Q: The target is a DUF493 domain-containing protein from Bacteroidota.

Target sequence: MEPSQFRDLLNENNAWPSVYMFKFICPSDASTIAEVKGLFQGEISDLVMRDSSNGNYVSITIKTRVHDAGEVITYYEKASHIKGLMAL

Starting minibinder: DKATPEDAAKALQIILKNAEKVAEELRKSKSPDFHNIVLEEVEEKMKERGVSEKMIKAVLDFLREQIQ

Here is the predicted structure of the unmutated complex.
């Protein structure tokens, strides 16, 4: 999906400012989890982590206040540099 | 009153950052552990966004097909 298309979808389906829910999945690795949390330094309204049934993966759900679609896109771009992380 | 395949695809693109990437990762992985946590979290994200139960089922069925 093109970045401008994602921006349009975000604007069509959200009112700004708002609390946006980010979900990530990665292997259960403390270093990777710390990297994800670091992206949202000081901005987290809510953080929930859940282990997969066998403990090989963790989901990280972060709710944070965002002011526009550009801010959401920026978080996803920063997250894309974290190895092993899948953004939902 | 029933979601079409086109409606399901559009809903998936709105909810997921990159629906094609998620489908690709589901096809690549042989881990039931990975498959299950992905499906559960996509479902939760859809519920948080207020997606109808019919649409949630359609999206999850599509994603489960990628695993097989």
């Amino acid at each position: 999906m093109e970045p401008s298309q994602f921006r349009d979808l975000l604007n069509e389906n959200n009112a700004w400012p708002s609390v946006y829910m980010f979900k990530f999945i990665c292997p259960s690795d403390a270093s990777t989890i710390a990297e994800v949390k670091g992206l949202f330094q000081g901005e987290i309204s809510d953080l929930v982590m859940r282990d997969s049934s066998n403990g090989n993966y963790v989901s990280i759900t972060i709710k944070t206040r965002v002011h526009d679609a550009g801010e959401v896109i920026t978080y996803y771009e920063k997250a894309s540099h974290i190895k092993g992380l899948m953004a939902l | 009153d029933k979601a079409t395949p086109e409606d399901a695809a559009k809903a998936l693109q709105i909810i997921l950052k990159n629906a094609e990437k998620v489908a690709e990762e589901l096809r690549k992985s042989k881990s039931p552990d990975f498959h299950n946590i992905v499906l559960e979290e996509v479902e939760e994200k859809m519920k948080e966004r207020g997606v109808s139960e019919k649409m949630i089922k359609a999206v999850l069925d599509f994603l489960r097909e990628q695993i097989q």

All structures and outcomes here are computed, not measured.

What does Q13E do to the starting binder?

A: Predicted affinity is about the same. Glutamine and glutamate both only graze the target's M1 and L9, so the added charge has little to act on. The starting design remains the template.

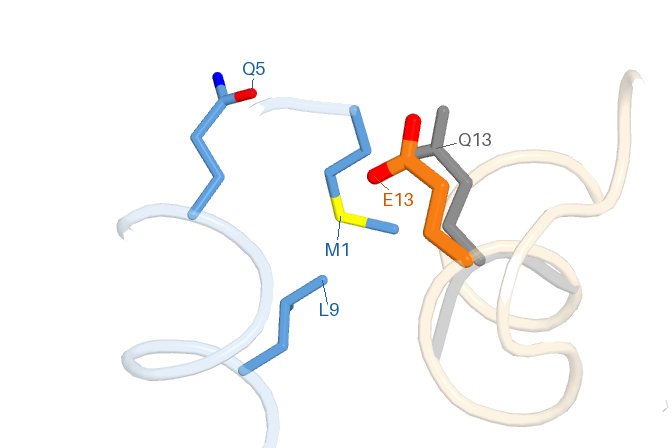
Q13E near target M1, Q5 and L9, with the old side chain gray, the new one orange and target residues blue. Each close-up shows one of several predicted models, with close polar atoms joined by dashes; the text counts only contacts that most of the models share.

Q: How does S31T+D33L+F34N+K45Q fare?

A: Predicted affinity falls sharply, and the candidate is dropped. In the template, D33 hydrogen-bonds to the target's S52–N56 loop, F34 rests against target I25, Y57 and M86, and K45 bonds to the backbone of target L88. The candidate cannot be placed reliably. Leucine cannot supply aspartate's hydrogen bonds and asparagine lacks the hydrophobic ring, but no single substitution can be blamed.

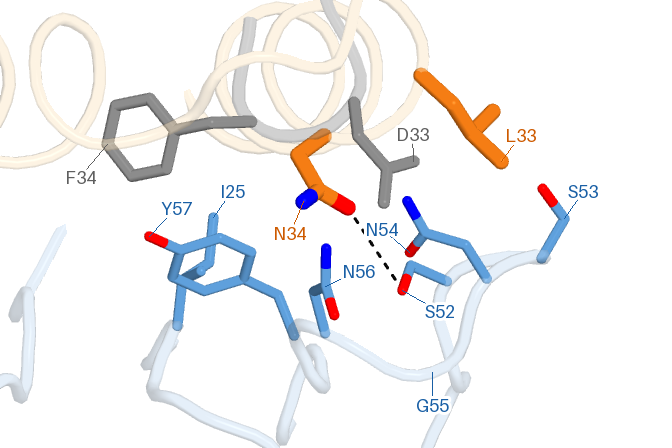
D33L+F34N with target I25 and S52 through Y57.

Q: What about K17I?

A: It scores level with the template, so K17 stays. Isoleucine keeps lysine's contacts with target F6 and Y76 and also reaches A87 and L88, without a predicted benefit.

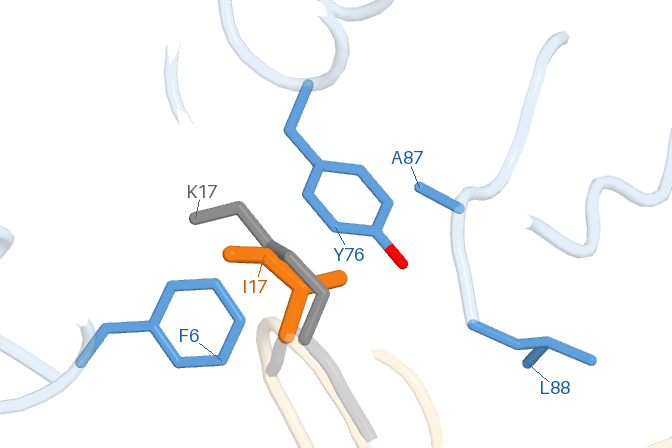
K17I with target F6, Y76, A87 and L88.

Q: And E40G, in helix 3?

A: The predicted effect is neutral, and the template keeps E40. Glycine gives up a salt bridge to target R50, and binder F34 loses touch with target I25. The bridge may be dispensable because binder E41 also pairs with R50.

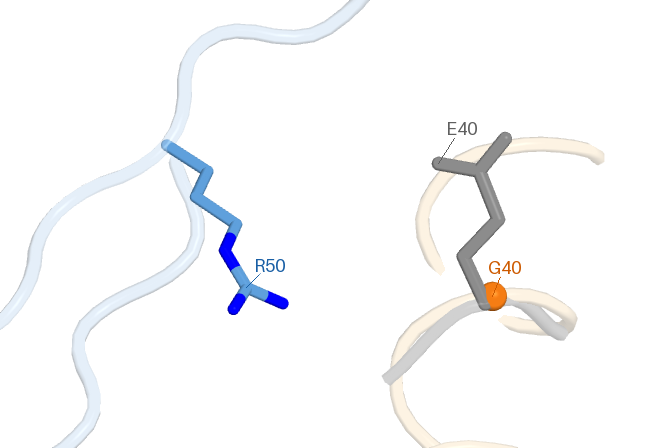
E40G beside target R50.

Q: What happens with V38A?

A: Predicted affinity hardly moves, so V38 stays. Valine sits against target I25 and M86, which the smaller alanine only brushes, and binder I37 loses contact with target I25 and Y57. This hydrophobic patch seems to tolerate a looser fit.

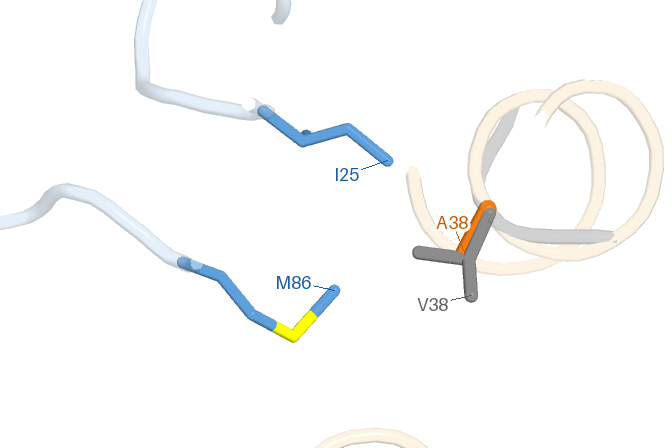
V38A with target I25 and M86.

Q: How does Q13N+P32K+E44D+K45Q compare?

A: It comes out ahead in the prediction and becomes the template. Binder D44 preserves the salt bridge to target K23, while Q45 still lies against target M21, K23 and L88 but lacks lysine's hydrogen bond to the L88 backbone. Binder positions 13 and 32 make little or no contact either way. In helix 2, N18 gains a hydrogen bond to the backbone of target A87, and V22 shifts from target L88 to M86. These contacts do not single out a cause.

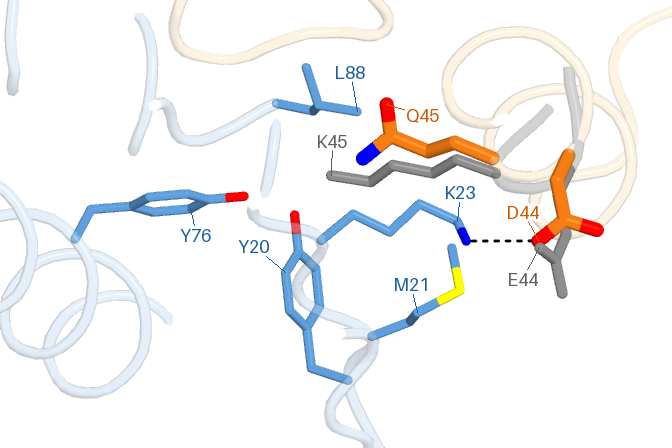
E44D+K45Q with target Y20, M21, K23, Y76 and L88.

Q: What comes of I15S+E48Y?

A: Predicted affinity rises, and both substitutions enter the template. In the binder's loop, S15 meets target F6, where isoleucine had no lasting contact. Y48 trades glutamate's salt bridge with target K63 for close contact with that residue and stays against M21; an aromatic ring suits such long side chains. Binder N13 also gains a backbone hydrogen bond to target Y20, and I14 reaches target L88, while K17 leaves target F6 and Y76. The gain may reflect a resettled loop, the new ring, or both.

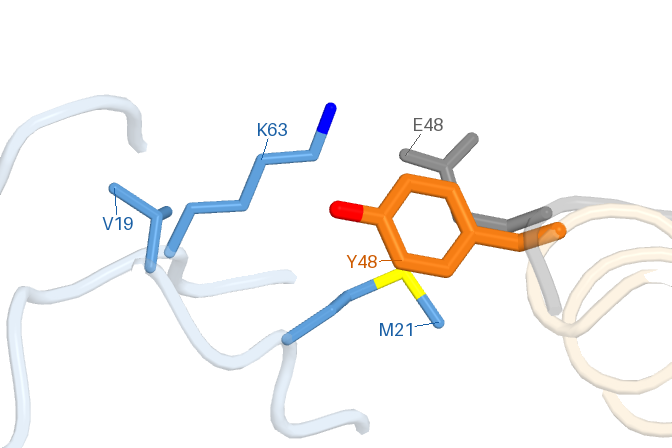
E48Y with target V19, M21 and K63.

Q: What is the effect of V22K+V38F?

A: The predicted effect is strongly negative, so both valines stay. In the template, both touch target M86. Binder K22 instead reaches target L88 and the A87 backbone, and F38 adds L88 to valine's contacts. Meanwhile, the binder's loop loses its hold on target F6, Y20 and L88. Added charge and bulk at this hydrophobic patch may displace the loop, though their shares cannot be separated.

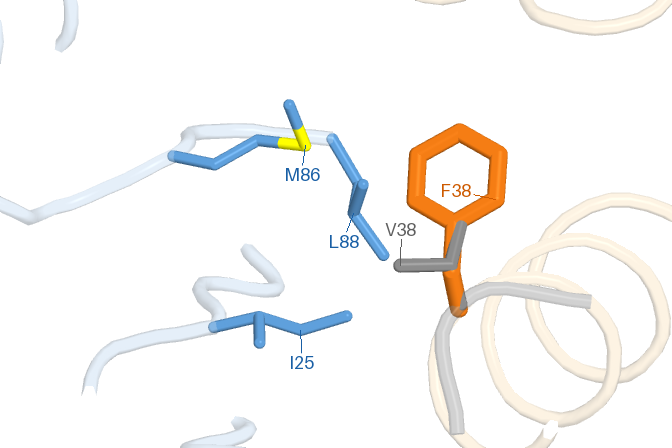
V38F with target I25, M86 and L88.

Q: And S15F+K17R+S31P+E41K?

A: This candidate scores far below the template and is discarded, with no trustworthy binding geometry. In the template, E41 forms salt bridges with target K23 and R50 and a hydrogen bond with S59. A lysine there would face like charges, so repulsion is plausible, but the other substitutions may contribute.

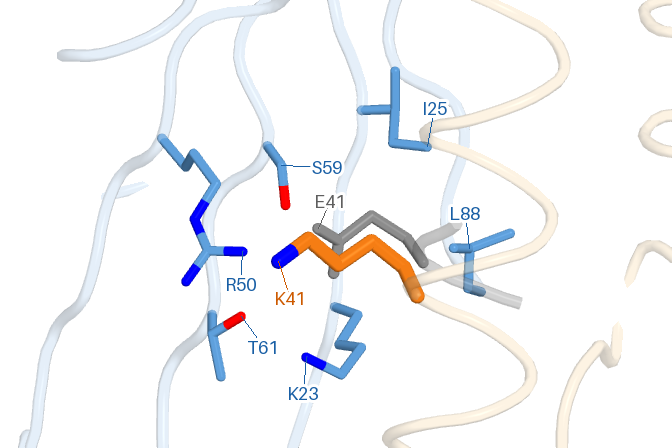
E41K with target K23, I25, R50 and S59.

Q: What does D33S do?

A: Predicted affinity is essentially unchanged, and D33 is retained. Aspartate bonds to target S52 and N56 and to the backbone of their loop, whereas serine engages only N54. That network seems less necessary than it looks, at least when a small polar residue replaces it.

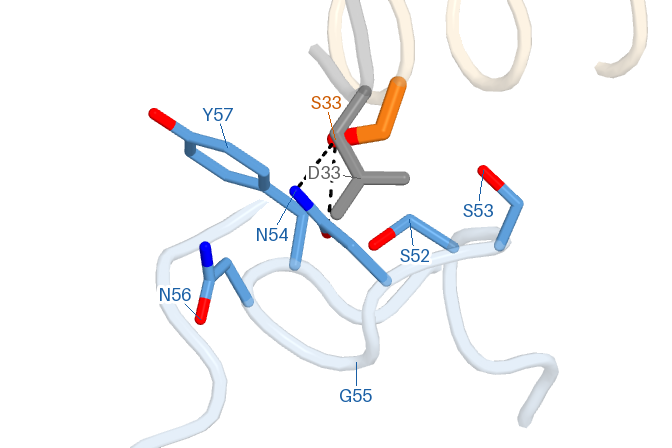
D33S with target S52 through Y57.

Q: How about Q45K?

A: Predicted affinity is higher, and lysine returns to the template. Glutamine at this stage touches target M21, K23 and L88 and bonds to the L88 backbone. Lysine keeps all that and adds hydrogen bonds to target Y20, Y76 and the M21 backbone. Its longer reach and charged amino group probably suit this cluster of oxygen atoms. The result also suggests that the earlier candidate containing K45Q advanced through its other substitutions.

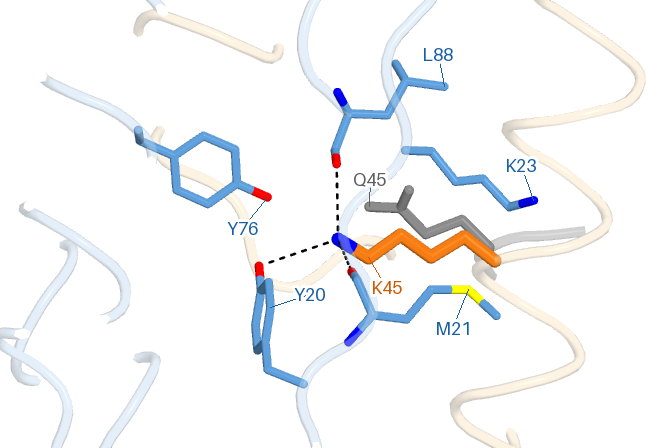
Q45K with target Y20, M21, K23, Y76 and L88.

Q: Where does E41P+K45R land?

A: It comes out far behind in the prediction and is not kept. Proline loses glutamate's salt bridges to target K23 and R50 and its hydrogen bond to S59, and may distort helix 3. Arginine still bonds to target Y20 and the M21 backbone, but not to Y76 or the L88 backbone. Either substitution could be costly.

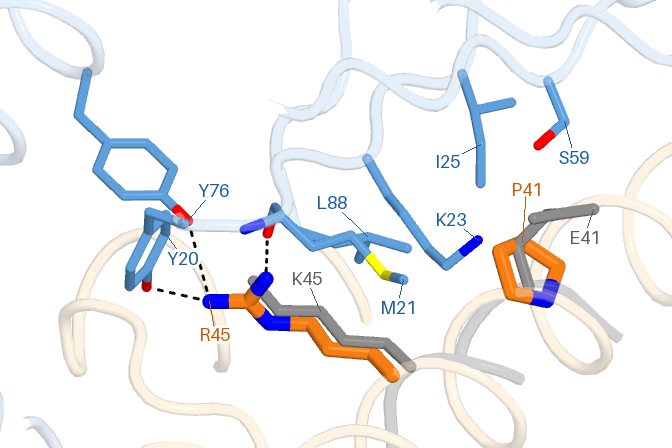
E41P+K45R with target Y20, M21, K23, I25, S59, Y76 and L88.

Q: What about P5V+F62L?

A: Predicted affinity is lower, so the template stands. Neither position, in helices 1 and 4, holds a contact with the target before or after. Binder N13 does lose its hydrogen bonds to target N14 and Y20 as the loop's contacts rearrange, which suggests an indirect effect on the binder's shape.

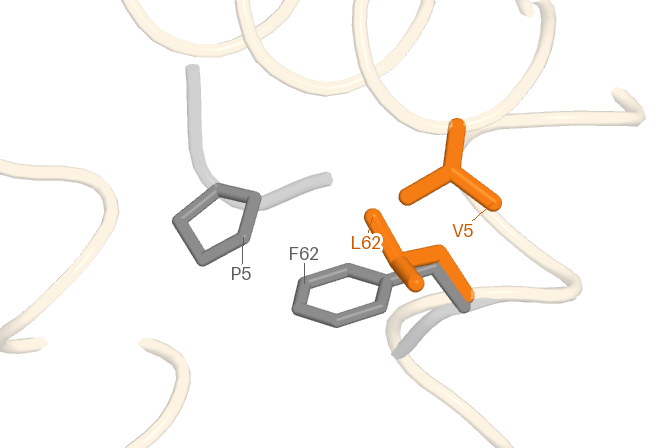
P5V+F62L, with the old binder laid onto the new pose and no target residue near enough to draw.

Q: How does N13L+N18D+E25D+I37V do?

A: It ties with the template in the prediction and is not adopted. Binder L13 gives up the hydrogen bond to target N14 but nestles against target L9, L10 and N13, keeping the backbone bond to Y20. Binder D18 and D25 repeat the old contacts, while V37 loses target Y57, V58 and S59 and gains I25. Gains and losses may cancel.

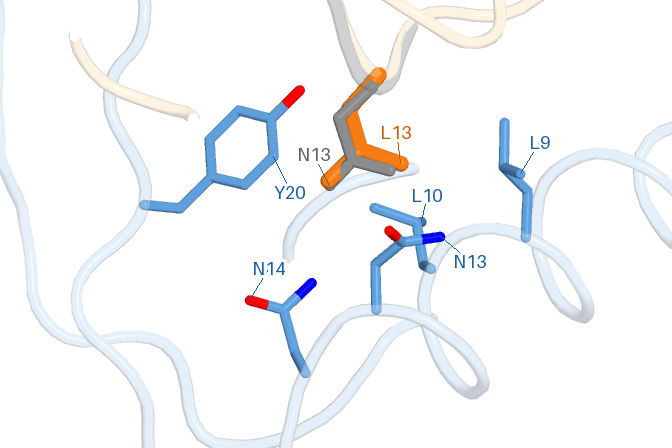
Binder N13L with target L9, L10, N13, N14 and Y20.

Q: And F62L alone?

A: Predicted affinity holds steady, and F62 stays. Neither side chain makes lasting contact with the target. The earlier decline with P5V+F62L therefore points to P5V or to the combination.

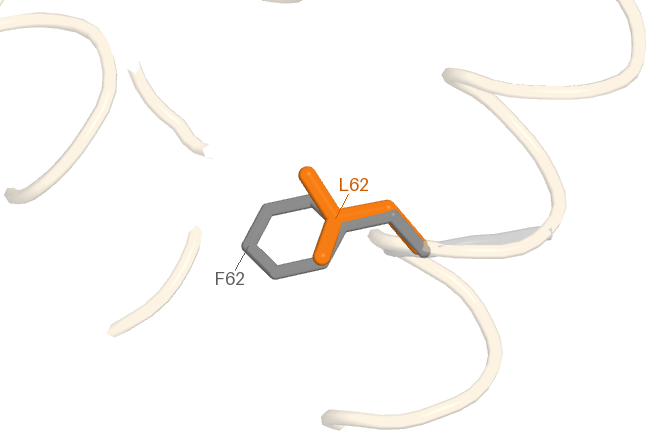
F62L, with no target residue near enough to draw.

Q: What happens with V22L+K45I?

A: Predicted affinity falls steeply, leaving the template as it is. Leucine touches target M86 and L88 just as valine does. Isoleucine stays against target M21, K23 and L88 but cannot make lysine's hydrogen bonds to Y20, Y76 and the backbone. Losing that polar tip is a likely cause, although extra bulk at binder position 22 could also matter.

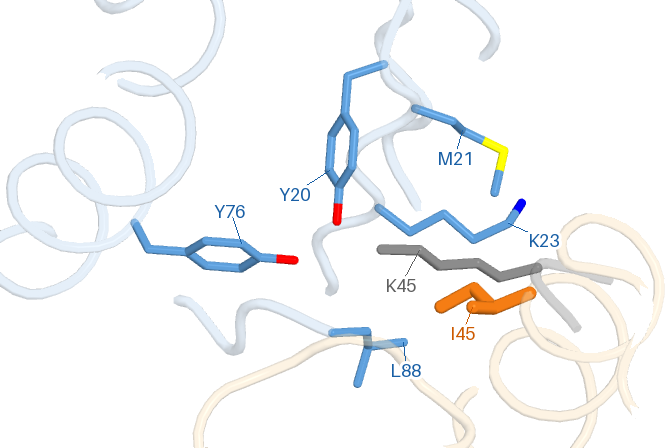
K45I with target Y20, M21, K23, Y76 and L88.

Q: What does L12Y+N13L give?

A: The predicted effect is negative, and neither is carried forward. Binder L12 only skims target Y20, whereas tyrosine reaches target L88. Binder L13 again exchanges the bond to target N14 for contacts around L9 and L10. Binder K45 loses its close fit against L88, and E41 its hydrogen bond to target S59. Since N13L also appears in a neutral candidate, tyrosine may be intruding near K45, but it is not tested alone.

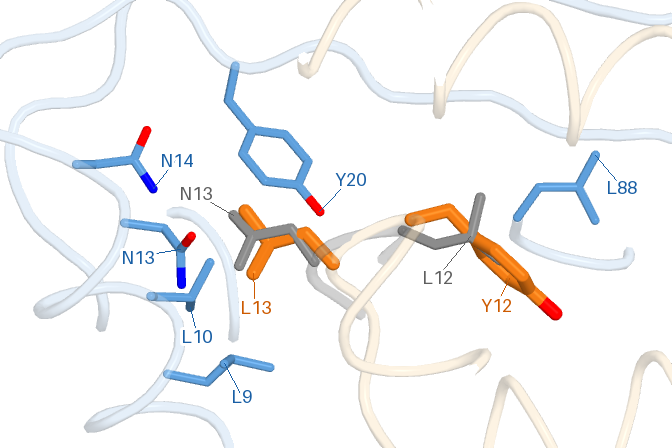
Binder L12Y+N13L with target L9, L10, N13, N14, Y20 and L88.

Q: How does E40K+E41D compare?

A: It scores about even with the template, which is retained. K40 touches target R50 without glutamate's salt bridge, and binder D44 loses its bridge to target K23. Yet D41 still pairs with target K23 and R50 and bonds to S59, suggesting that the charge at position 41 matters more than side-chain length.

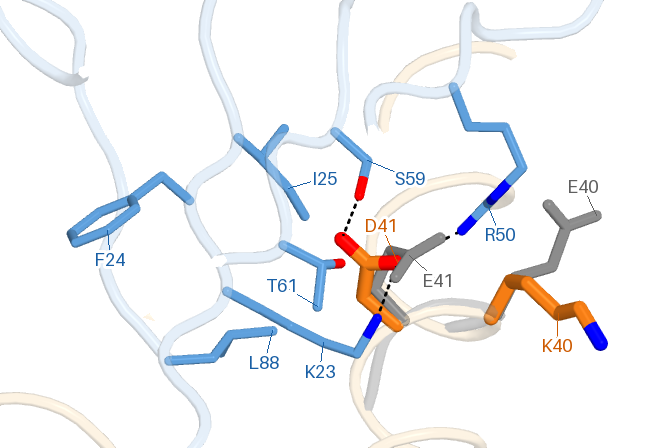
E40K+E41D with target K23, I25, R50 and S59.

Q: What about K10L+Y48K?

A: There is no clear change in predicted affinity, and neither is adopted. Leucine touches target L9 as lysine does, and binder K48 keeps target M21 but loses K63. Binder K45 also loses its hydrogen bonds to target Y20 and Y76, so those bonds alone may not explain lysine's advantage at position 45.

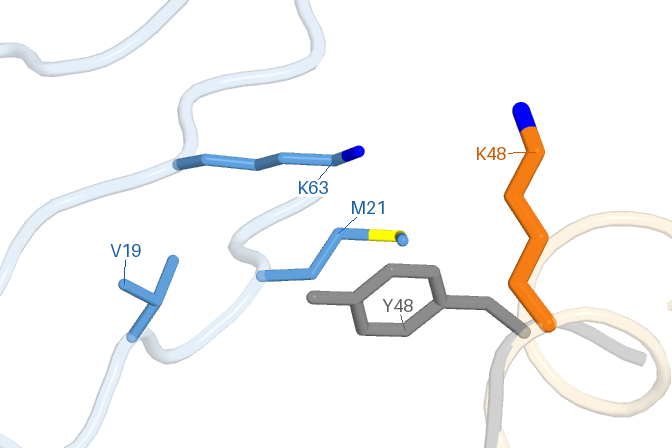
Y48K with target V19, M21 and K63.

Q: Which design is best overall?

A: It is the template left by Q45K, which differs from the start by Q13N+I15S+P32K+E44D+E48Y. Its predicted affinity is far higher than the starting binder's, and its interface is modelled with confidence.

Final sequence: DKATPEDAAKALNISLKNAEKVAEELRKSKSKDFHNIVLEEVEDKMKYRGVSEKMIKAVLDFLREQIQ

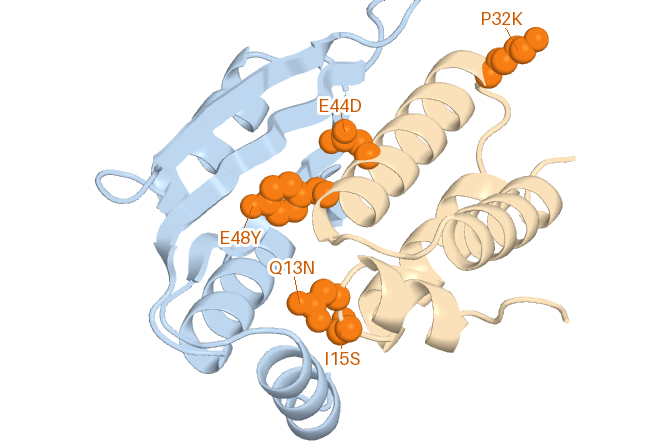
The final complex, with the target pale blue, the binder pale orange and side chains that differ from the start as orange spheres.

Q: What does this target want from a binder?

A: The predictions favor an interface carried by helix 3. Binder position 41 suits an acid, glutamate or aspartate, facing target K23, R50 and S59. Position 45 suits lysine, reaching target Y20, Y76 and the M21 and L88 backbones; Q45K is the only substitution that raises predicted affinity on its own.

Around these, hydrophobic binder residues V22, F34, V38 and V42 cover target I25, Y57, M86 and L88, with binder I37 alongside. A small polar residue at 33 meets the target's S52–N56 loop. Binder N13, S15, D44 and Y48 belong to favored combinations, though their individual worth is unresolved. The salt bridge at 40 appears optional, and 38 tolerates alanine.

The predictions disfavor candidates that put lysine or proline at 41, put isoleucine or arginine at 45, enlarge 12, 22 or 38, or swap the polar and hydrophobic roles of 33 and 34. Each warning comes from combined substitutions, so the individual causes are inferred. Even changes away from the interface, such as P5V+F62L, can lower predicted affinity.